Biochemist: The target is a bacterial MIP18 family-like domain-containing protein.

Target sequence: MVTRKEILDLLRTIHDPETDMNIVELCLVNDVQIRDGGATVIVDMGFQRKNPDCKACIPLAWYIQGKIIQKIERAVSRLPGVGTVEVLSN

Starting minibinder: SLEKFKTFEDFESVARELFKKLEKENPKFSEKYFKLFIKEAKKDPKKRKKMKKMMAEIIEDIEEEN

Backbone model:
Amino acid sequence: MVTRKEILDLLRTIHDPETDMNIVELCLVNDVQIRDGGATVIVDMGFQRKNPDCKACIPLAWYIQGKIIQKIERAVSRLPGVGTVEVLSN
Amino acid sequence: SLEKFKTFEDFESVARELFKKLEKENPKFSEKYFKLFIKEAKKDPKKRKKMKKMMAEIIEDIEEEN
């Protein structure tokens, strides 16, 4: 059975390329929800509140965020006991 | 002046090549957006530094995937 601690520890290995800080340190992770013992894991990311105040930067920011989402999905889905992984962008 | 790039022409050249690659995946990286991106980078050195970091991150990411 996967735990919230195991998921958060794994997320700490994923860094934001801009700052070289991990996504948990940056307070980018709003919540982690585990359903049915890990059959569904939901990772709620706070990308909306971290979007830059530079309009010309926004599409690049969304591209970077998409890459982080892919890293989360790959990493969490490889954990024993995890079924479906869903990453929310809020 | 550009921090990692020696001239603004270097910055513009790097951005143009990156936008060409990204446009293949996402048409939002159009010539219209490129011109806006360059215009904003020319006006504001703080934004230009942030833009340089973001581009460097994406370029490194692309190179690792290849």
């Amino acid at each position: 059975m996967v735990t919230r601690k195991e998921i958060l520890d794994l997320l700490r290995t994923i860094h934001d390329p801009e700052t070289d800080m991990n996504i948990v340190e940056l307070c980018l992770v709003n919540d982690v929800q585990i359903r049915d013992g890990g059959a569904t894991v939901i990772v709620d990311m706070g990308f909306q509140r971290k979007n830059p105040d530079c309009k010309a930067c926004i599409p690049l920011a969304w591209y970077i965020q998409g890459k982080i989402i892919q890293k989360i999905e790959r990493a969490v889905s490889r954990l024993p006991g995890v079924g479906t992984v869903e990453v929310l962008s809020n | 002046s550009l921090e990692k790039f020696k001239t603004f022409e270097d910055f513009e050249s790097v951005a143009r090549e990156l936008f060409k690659k990204l446009e293949k995946e996402n048409p939002k990286f159009s010539e219209k957006y490129f011109k806006l991106f360059i215009k904003e980078a020319k006006k504001d050195p703080k934004k230009r530094k942030k833009m340089k970091k973001m581009m460097a991150e994406i370029i490194e990411d692309i190179e690792e995937e290849n």

Structural biologist: All structures and binding effects here are computed rather than measured.

Biochemist: The first step swaps three binder residues: Glu25Ile/Lys28Met/Ile58Val. Glu25 grazes target Tyr63, Lys28 grazes target Trp62, and Ile58 rests against target Leu60, Tyr63 and Ile64. Does binding go down?

Structural biologist: No, predicted binding stays about level, so the starting design stands. Ile25 finds no lasting partner, loop residue Met28 meets target Pro59 and Trp62, and Val58 loses target Leu60. Binder Asp61 gains a hydrogen bond to target Tyr63. Gains and losses may cancel.

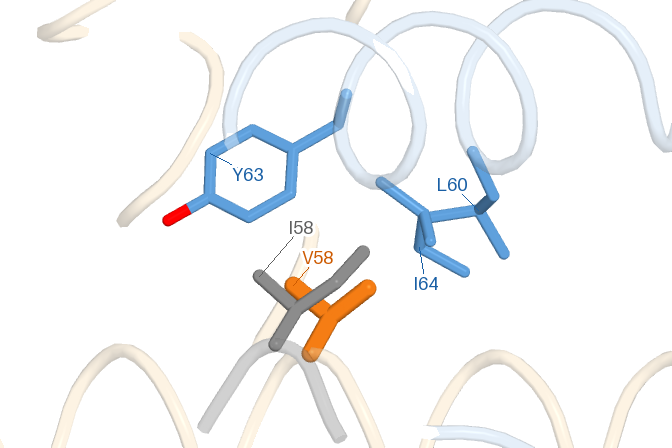
Ile58Val, with the old side chain gray, the new one orange, and target Leu60, Tyr63 and Ile64 blue. In every panel, a dashed line is a polar contact in that particular model; some don't hold up in repeat predictions, and the text doesn't count them.

Biochemist: In Phe19Asn/Leu22Met/Tyr33Met, Phe19 brushes target Leu60 and Leu22 contacts target Tyr63. Tyr33 lies against target Ala56 and Pro59, hydrogen-bonding to the alanine's backbone. Should affinity rise or fall?

Structural biologist: It is expected to fall sharply, and no reliable pose emerges. Removing two aromatic rings may undermine the interface or the binder's own core.

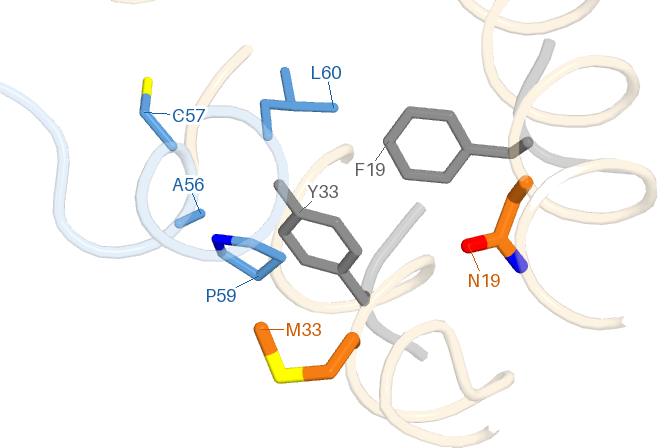
Tyr33Met and Phe19Asn beside target Ala56, Pro59 and Leu60.

Biochemist: Does Phe37Leu/Lys50Thr/Glu57Asp disrupt association? Phe37 covers target Ala56 and Leu60, Lys50 forms a salt bridge with target Glu18, and Glu57 touches target Pro17.

Structural biologist: No, modelled association is about the same, and the swaps are left behind. Leu37 and Thr50 only skim the target, while Asp57 keeps Pro17. New contacts, including binder Leu36 with target Ala56 and binder Met55 with target Leu60, may compensate.

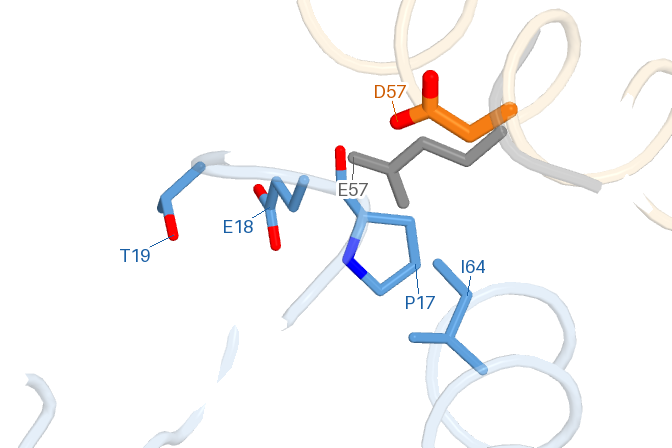
Glu57Asp near target Pro17, Glu18 and Ile64.

Biochemist: Does Ile58Val/Ile62Leu, in helix 4, damage the interface? Ile58 meets target Leu60, Tyr63 and Ile64, while Ile62 just reaches that tyrosine.

Structural biologist: Yes, predicted binding suffers, with no dependable pose to explain why. Val58 is tolerated in the first step, which casts suspicion on Leu62 or the pairing.

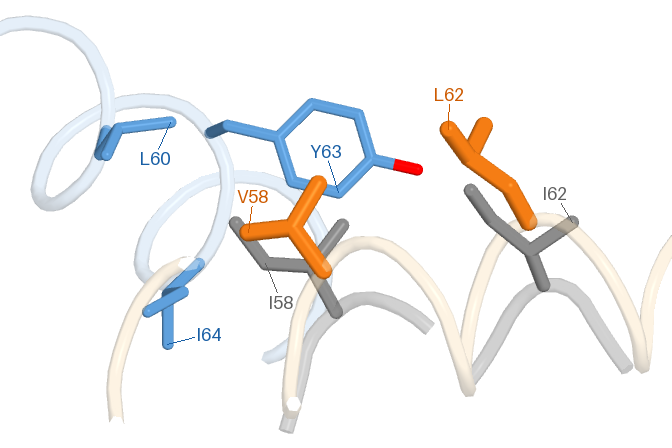
Ile58Val and Ile62Leu with target Leu60, Tyr63 and Ile64.

Biochemist: Next is Tyr33Phe/Glu40Asp/Glu65Gln. Tyr33 hydrogen-bonds to target Ala56, Glu40 touches that alanine, and Glu65 pairs with target Lys67. Does binding drop?

Structural biologist: Yes, it is predicted to drop, and the binder's placement becomes uncertain. Losing the hydroxyl, shortening one acid or neutralizing the other could each contribute.

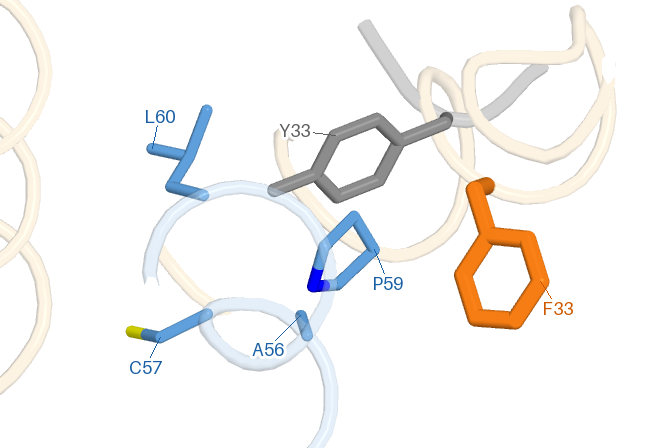
Tyr33Phe beside target Ala56, Pro59 and Leu60.

Biochemist: Is Glu25Ile/Ile58Val likely to enhance or reduce affinity? Again, Glu25 grazes target Tyr63, and Ile58 contacts target Leu60, Tyr63 and Ile64.

Structural biologist: It is expected to enhance it, making this the best design so far. Ile25 settles against target Trp62, and Val58 keeps all three partners. Binder Leu18 gains target Leu60, and binder Phe19 and Leu22 gain target Pro59, though some other packing is lost. Broader nonpolar coverage probably helps. The first step differs only by Lys28Met, which apparently cancels the gain in that setting.

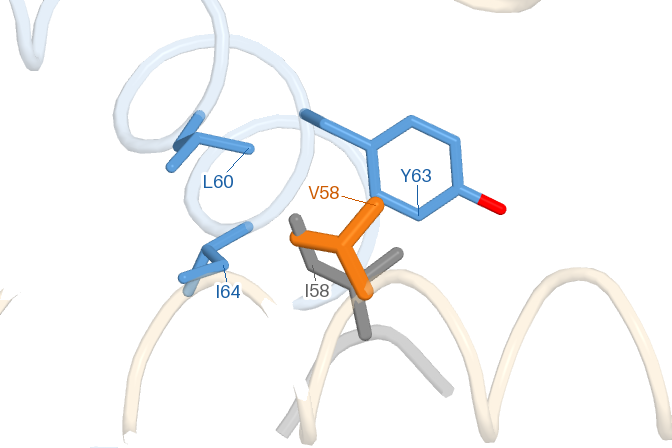
Ile58Val among target Leu60, Tyr63 and Ile64.

Biochemist: On that design, does Tyr33Leu/Met54Tyr disrupt association? Tyr33 leans on target Pro59, and Met54 sits among target Cys57, Leu60, Ala61 and Ile64.

Structural biologist: Yes, modelled association is severely disrupted. Both positions keep their partners and Tyr54 adds target Pro52, but the newly gained contacts of binder Leu18, Phe19 and Leu22 vanish. A rigid ring replacing flexible methionine may shift the binder, though Leu33 could share the blame.

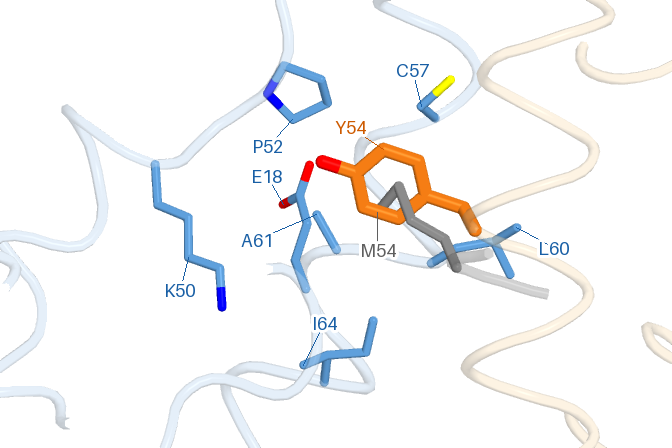
Met54Tyr among target Pro52, Cys57, Leu60, Ala61 and Ile64.

Biochemist: Does Tyr33Asn/Glu57His/Glu65Ile harm the interface? The old residues contact target Pro59, Pro17 and Lys67, respectively.

Structural biologist: No, binding is predicted to hold, and the best design so far stays. His57 keeps target Pro17, while Asn33 and Ile65 hardly reach their partners. Neither the ring nor the salt bridge seems indispensable, unless histidine offsets their loss.

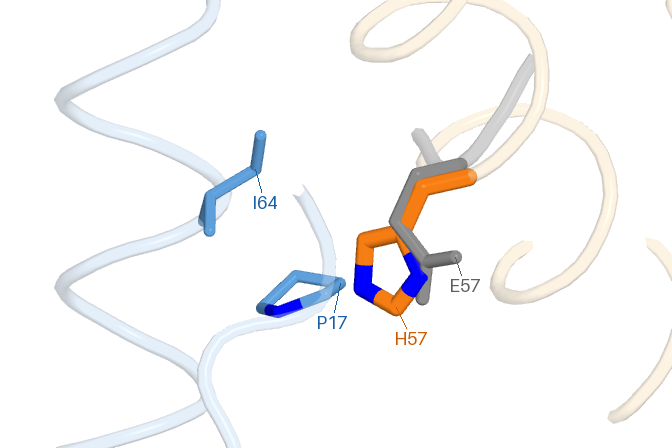
Glu57His near target Pro17 and Ile64.

Biochemist: In Ile25Phe/Leu36Pro/Lys50Asn, Ile25 contacts target Trp62, Leu36 contacts target Lys55 and Ala56, and Lys50 pairs with target Glu18. Does binding go down?

Structural biologist: Yes, predicted binding falls steeply, leaving no trustworthy pose. Proline inside helix 3 is a natural suspect because it cannot donate a backbone hydrogen bond, but its effect is not isolated.

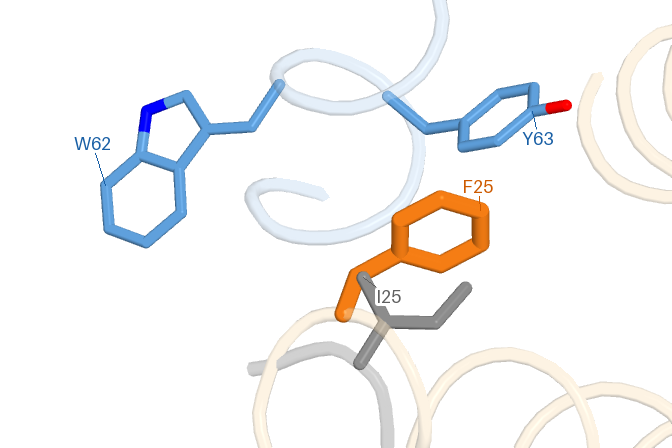
Ile25Phe beside target Trp62 and Tyr63.

Biochemist: Should Leu18Met/Glu57Ser/Glu65Tyr raise or lower affinity? Leu18 touches target Leu60, Glu57 touches target Pro17, and Glu65 bridges to target Lys67.

Structural biologist: It is expected to lower it. Met18 and Ser57 keep their partners, but Tyr65 has no stable one. Helix 2 also loses contacts with target Pro59 and Trp62, which may matter more than the salt bridge, whose loss is tolerated with Ile65.

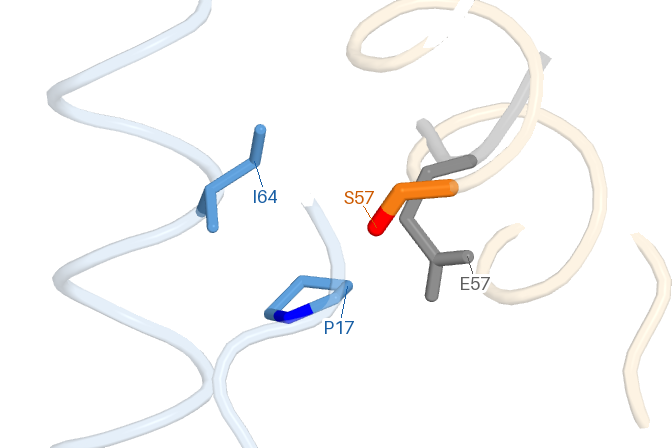
Glu57Ser near target Pro17 and Ile64.

Biochemist: Does Asp61Asn/Ile62Val/Glu65His disrupt association? Both acids pair with target Lys67, Asp61 also hydrogen-bonds to target Tyr63, and Ile62 rests on that ring.

Structural biologist: Yes, computed association is far poorer, and no pose is convincing. Removing both acids plausibly leaves the lysine without a countercharge, and the smaller valine may add to the cost.

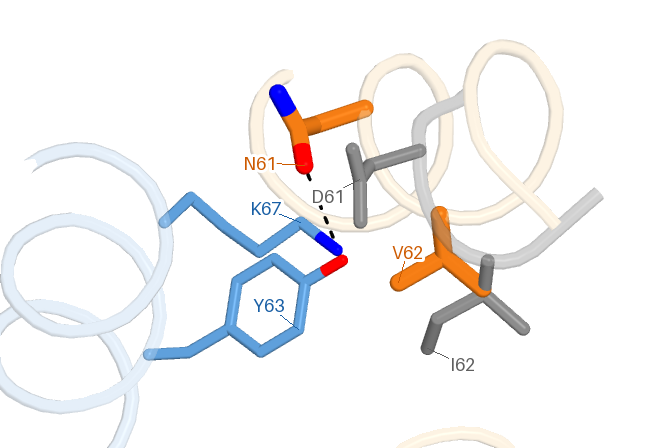
Asp61Asn and Ile62Val with target Tyr63 and Lys67.

Biochemist: Does Leu22Lys alone damage the interface? This helix 2 leucine lies against target Pro59 and Tyr63.

Structural biologist: Yes, predicted binding suffers badly. The new contacts cannot be assigned reliably, but burying a charge against those largely nonpolar rings is probably costly.

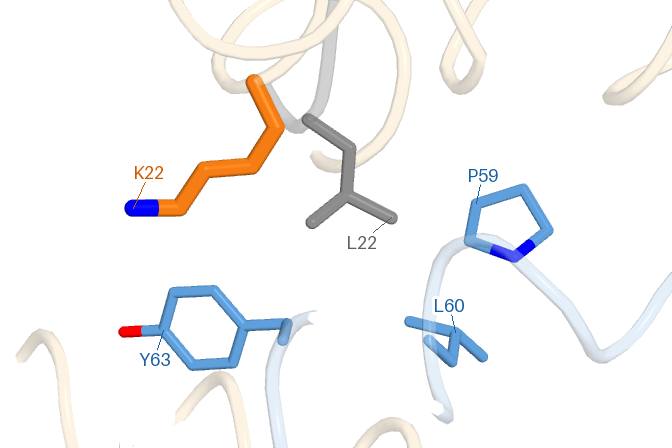
Leu22Lys beside target Pro59, Leu60 and Tyr63.

Biochemist: Then comes Glu57Ile in helix 4, where the glutamate touches target Pro17. Does binding decline?

Structural biologist: No, it is predicted to rise, and this becomes the best design so far. Ile57 keeps Pro17 and adds target Glu18 and Ile64. A branched hydrocarbon likely fits this patch better and removes an acid near Glu18. Consistent with that, the earlier combinations with polar Asp, His or Ser here bring no gain.

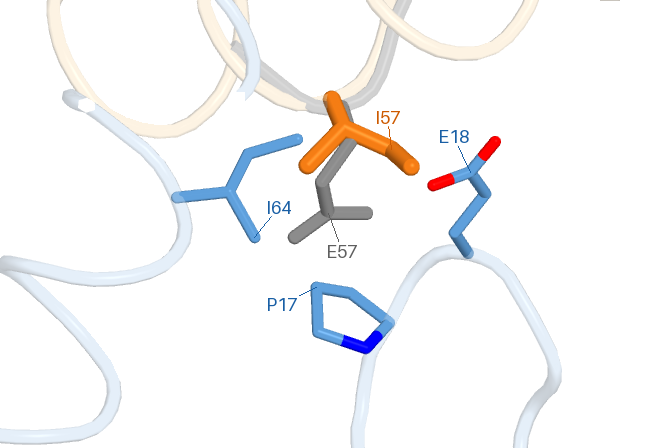
Glu57Ile among target Pro17, Glu18 and Ile64.

Biochemist: Is Ser1Asn/Glu17Asp/Met54Leu expected to enhance or reduce affinity? Ser1 and Glu17 have no regular target partners, while Met54 contacts target Glu18, Cys57, Leu60 and Ala61.

Structural biologist: Neither is expected, so the swaps are not kept. Asn1 and Asp17 remain uninvolved, and Leu54 loses only target Ala61. Another aliphatic side chain seems acceptable there.

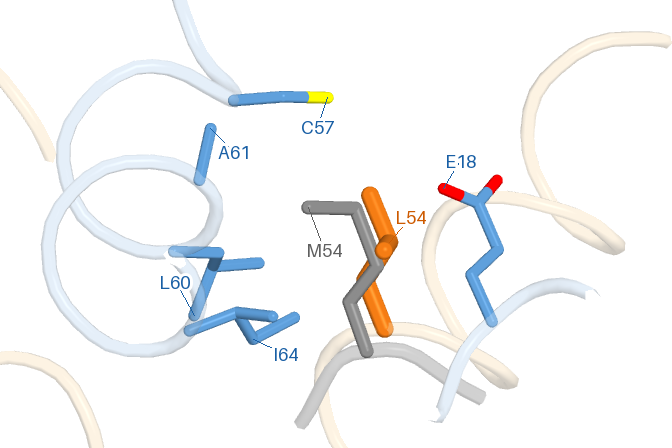
Met54Leu among target Glu18, Cys57, Leu60 and Ala61.

Biochemist: Does Phe37Ile/Glu40Asp/Ile57Met disrupt association? Phe37 covers target Ala56 and Leu60, Glu40 touches that alanine, and Ile57 meets target Pro17, Glu18 and Ile64.

Structural biologist: Yes, modelled association weakens greatly. Asp40 keeps its partner, but Ile37 loses target Leu60, Met57 loses target Ile64, and helix 2 sheds contacts too. Thinner hydrophobic packing is the likely cause, though no single swap can be blamed.

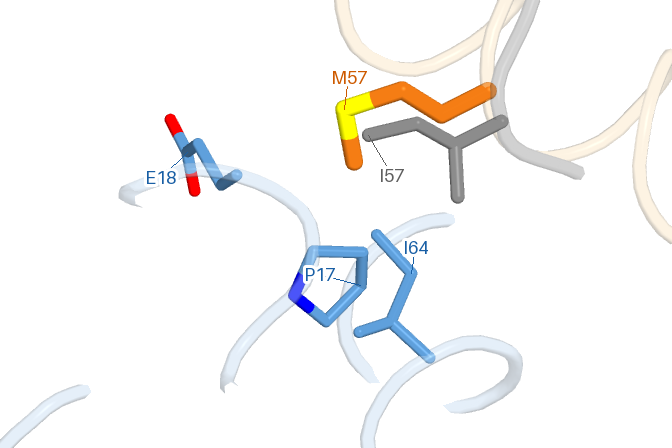
Ile57Met near target Pro17, Glu18 and Ile64.

Biochemist: Does Asn26Ser/Asp61Glu/Glu65Asp hurt the interface? Asn26 touches target Trp62, Asp61 hydrogen-bonds to target Tyr63, and both acids pair with target Lys67.

Structural biologist: Yes, binding is predicted to suffer heavily. Ser26 disengages, and Glu61 leaves its partners for target Pro17. Asp65 keeps the salt bridge and takes over the hydrogen bond. Since charge is unchanged, side-chain reach appears to matter.

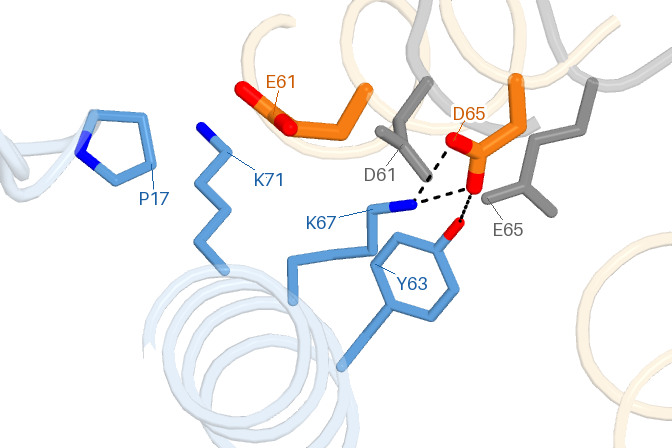
Asp61Glu and Glu65Asp with target Pro17, Tyr63 and Lys67.

Biochemist: Asn26Ile changes only that loop residue against target Trp62. Does binding go down?

Structural biologist: Yes, predicted binding drops a long way. Ile26 reaches target Pro59 as well as Trp62, but binder Ile25 and Phe29 lose the tryptophan. Asparagine adopts backbone angles that are difficult for isoleucine, so it may shape the loop that positions those neighbors.

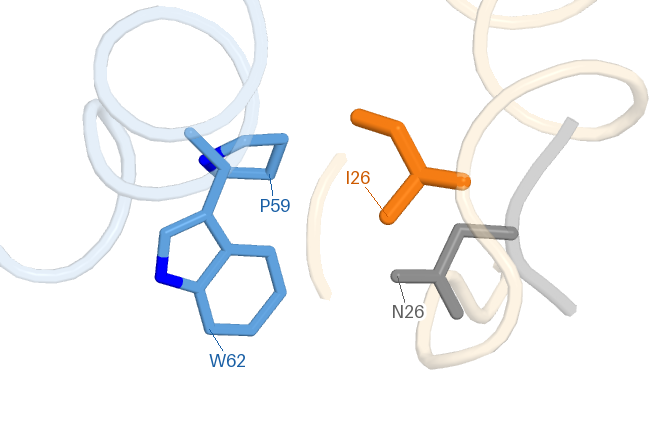
Asn26Ile beside target Pro59 and Trp62.

Biochemist: Should Tyr33Arg/Lys47Arg strengthen or weaken affinity? Tyr33 rests on target Pro59, and Lys47 on target Cys54.

Structural biologist: It is expected to weaken it substantially. Both arginines keep those partners, so local contacts do not explain the result. Binder Leu18, Leu22 and Ile25 each lose a contact, suggesting a wider shift.

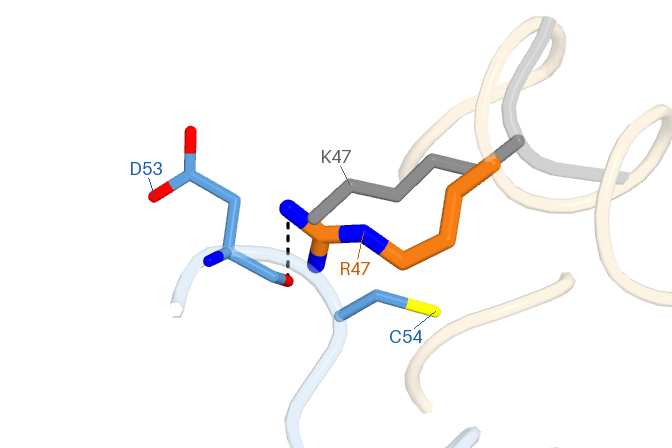
Lys47Arg near target Asp53 and Cys54.

Biochemist: Does Lys28Met/Leu36Phe/Lys50Arg disrupt association? Lys28 has no lasting partner, Leu36 touches target Ala56, and binder Lys50 bridges to target Glu18 and Asp53.

Structural biologist: No, association is predicted to improve, and all three swaps are kept. Met28 meets target Ile58 and Pro59, and Phe36 covers target Lys55 and Ala56. Arg50 retains only the Glu18 bridge and adds packing against target Cys57, though it nears the target's own positive Lys50. The added packing may outweigh that repulsion and some lost helix 2 contacts, but the credit belongs to the set.

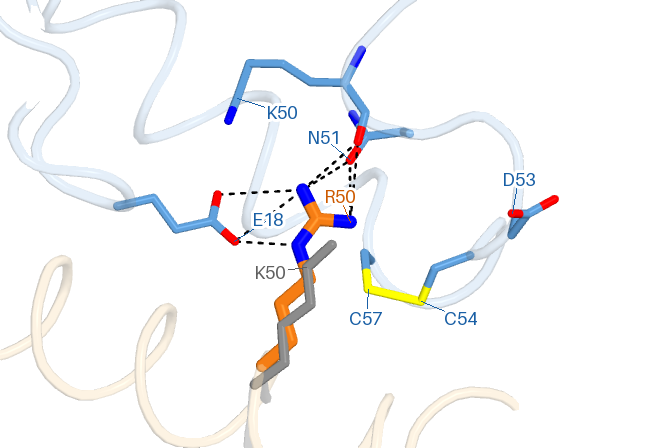
Binder Lys50Arg among target Glu18, Lys50, Asp53 and Cys57.

Biochemist: Which design is best overall?

Structural biologist: The one carrying Glu25Ile/Lys28Met/Leu36Phe/Lys50Arg/Glu57Ile/Ile58Val. It is predicted to bind far better than the start, with a confidently modelled interface.

Final sequence: SLEKFKTFEDFESVARELFKKLEKINPMFSEKYFKFFIKEAKKDPKKRKRMKKMMAIVIEDIEEEN

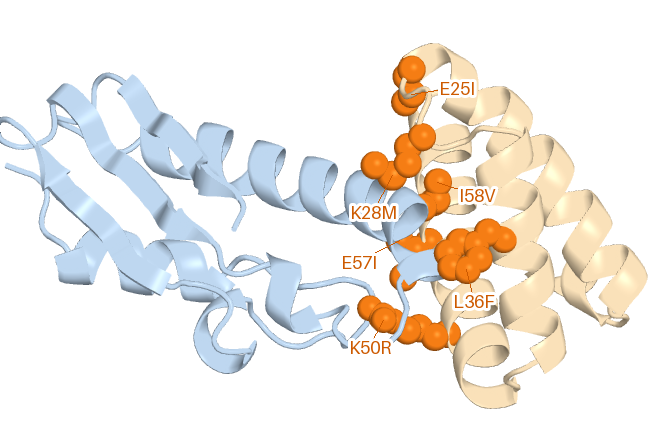
The final complex, with the target pale blue, the binder pale orange, and side chains that differ from the start as orange spheres.

Biochemist: What does this target want from a binder?

Structural biologist: The predictions favor nonpolar coverage of the target helix from Ala56 to Ile64. On the binder, that means leucine at 22, methionine or leucine at 54, and isoleucine at 57, which also reaches the target's Pro17 loop and is the only swap to help when tried alone. Ile25 with Val58, and Met28 with Phe36 and Arg50, help as groups, while Phe29, Tyr33 and Phe37 supply aromatic packing.

Around that patch, they favor binder Asn26 beside target Trp62, a positive residue at binder position 50 facing target Glu18, and binder Asp61 engaging target Tyr63 and Lys67, with Glu65 as seemingly less essential support.

They argue against lysine at binder position 22 and isoleucine at 26. Less certainly, because these come in combinations, they disfavor proline in helix 3, a bulky ring at 54, and neutralizing or resizing both acids at 61 and 65. An extra hydrophobic contact is no guarantee of better predicted binding, since it can cost the packing of its neighbors.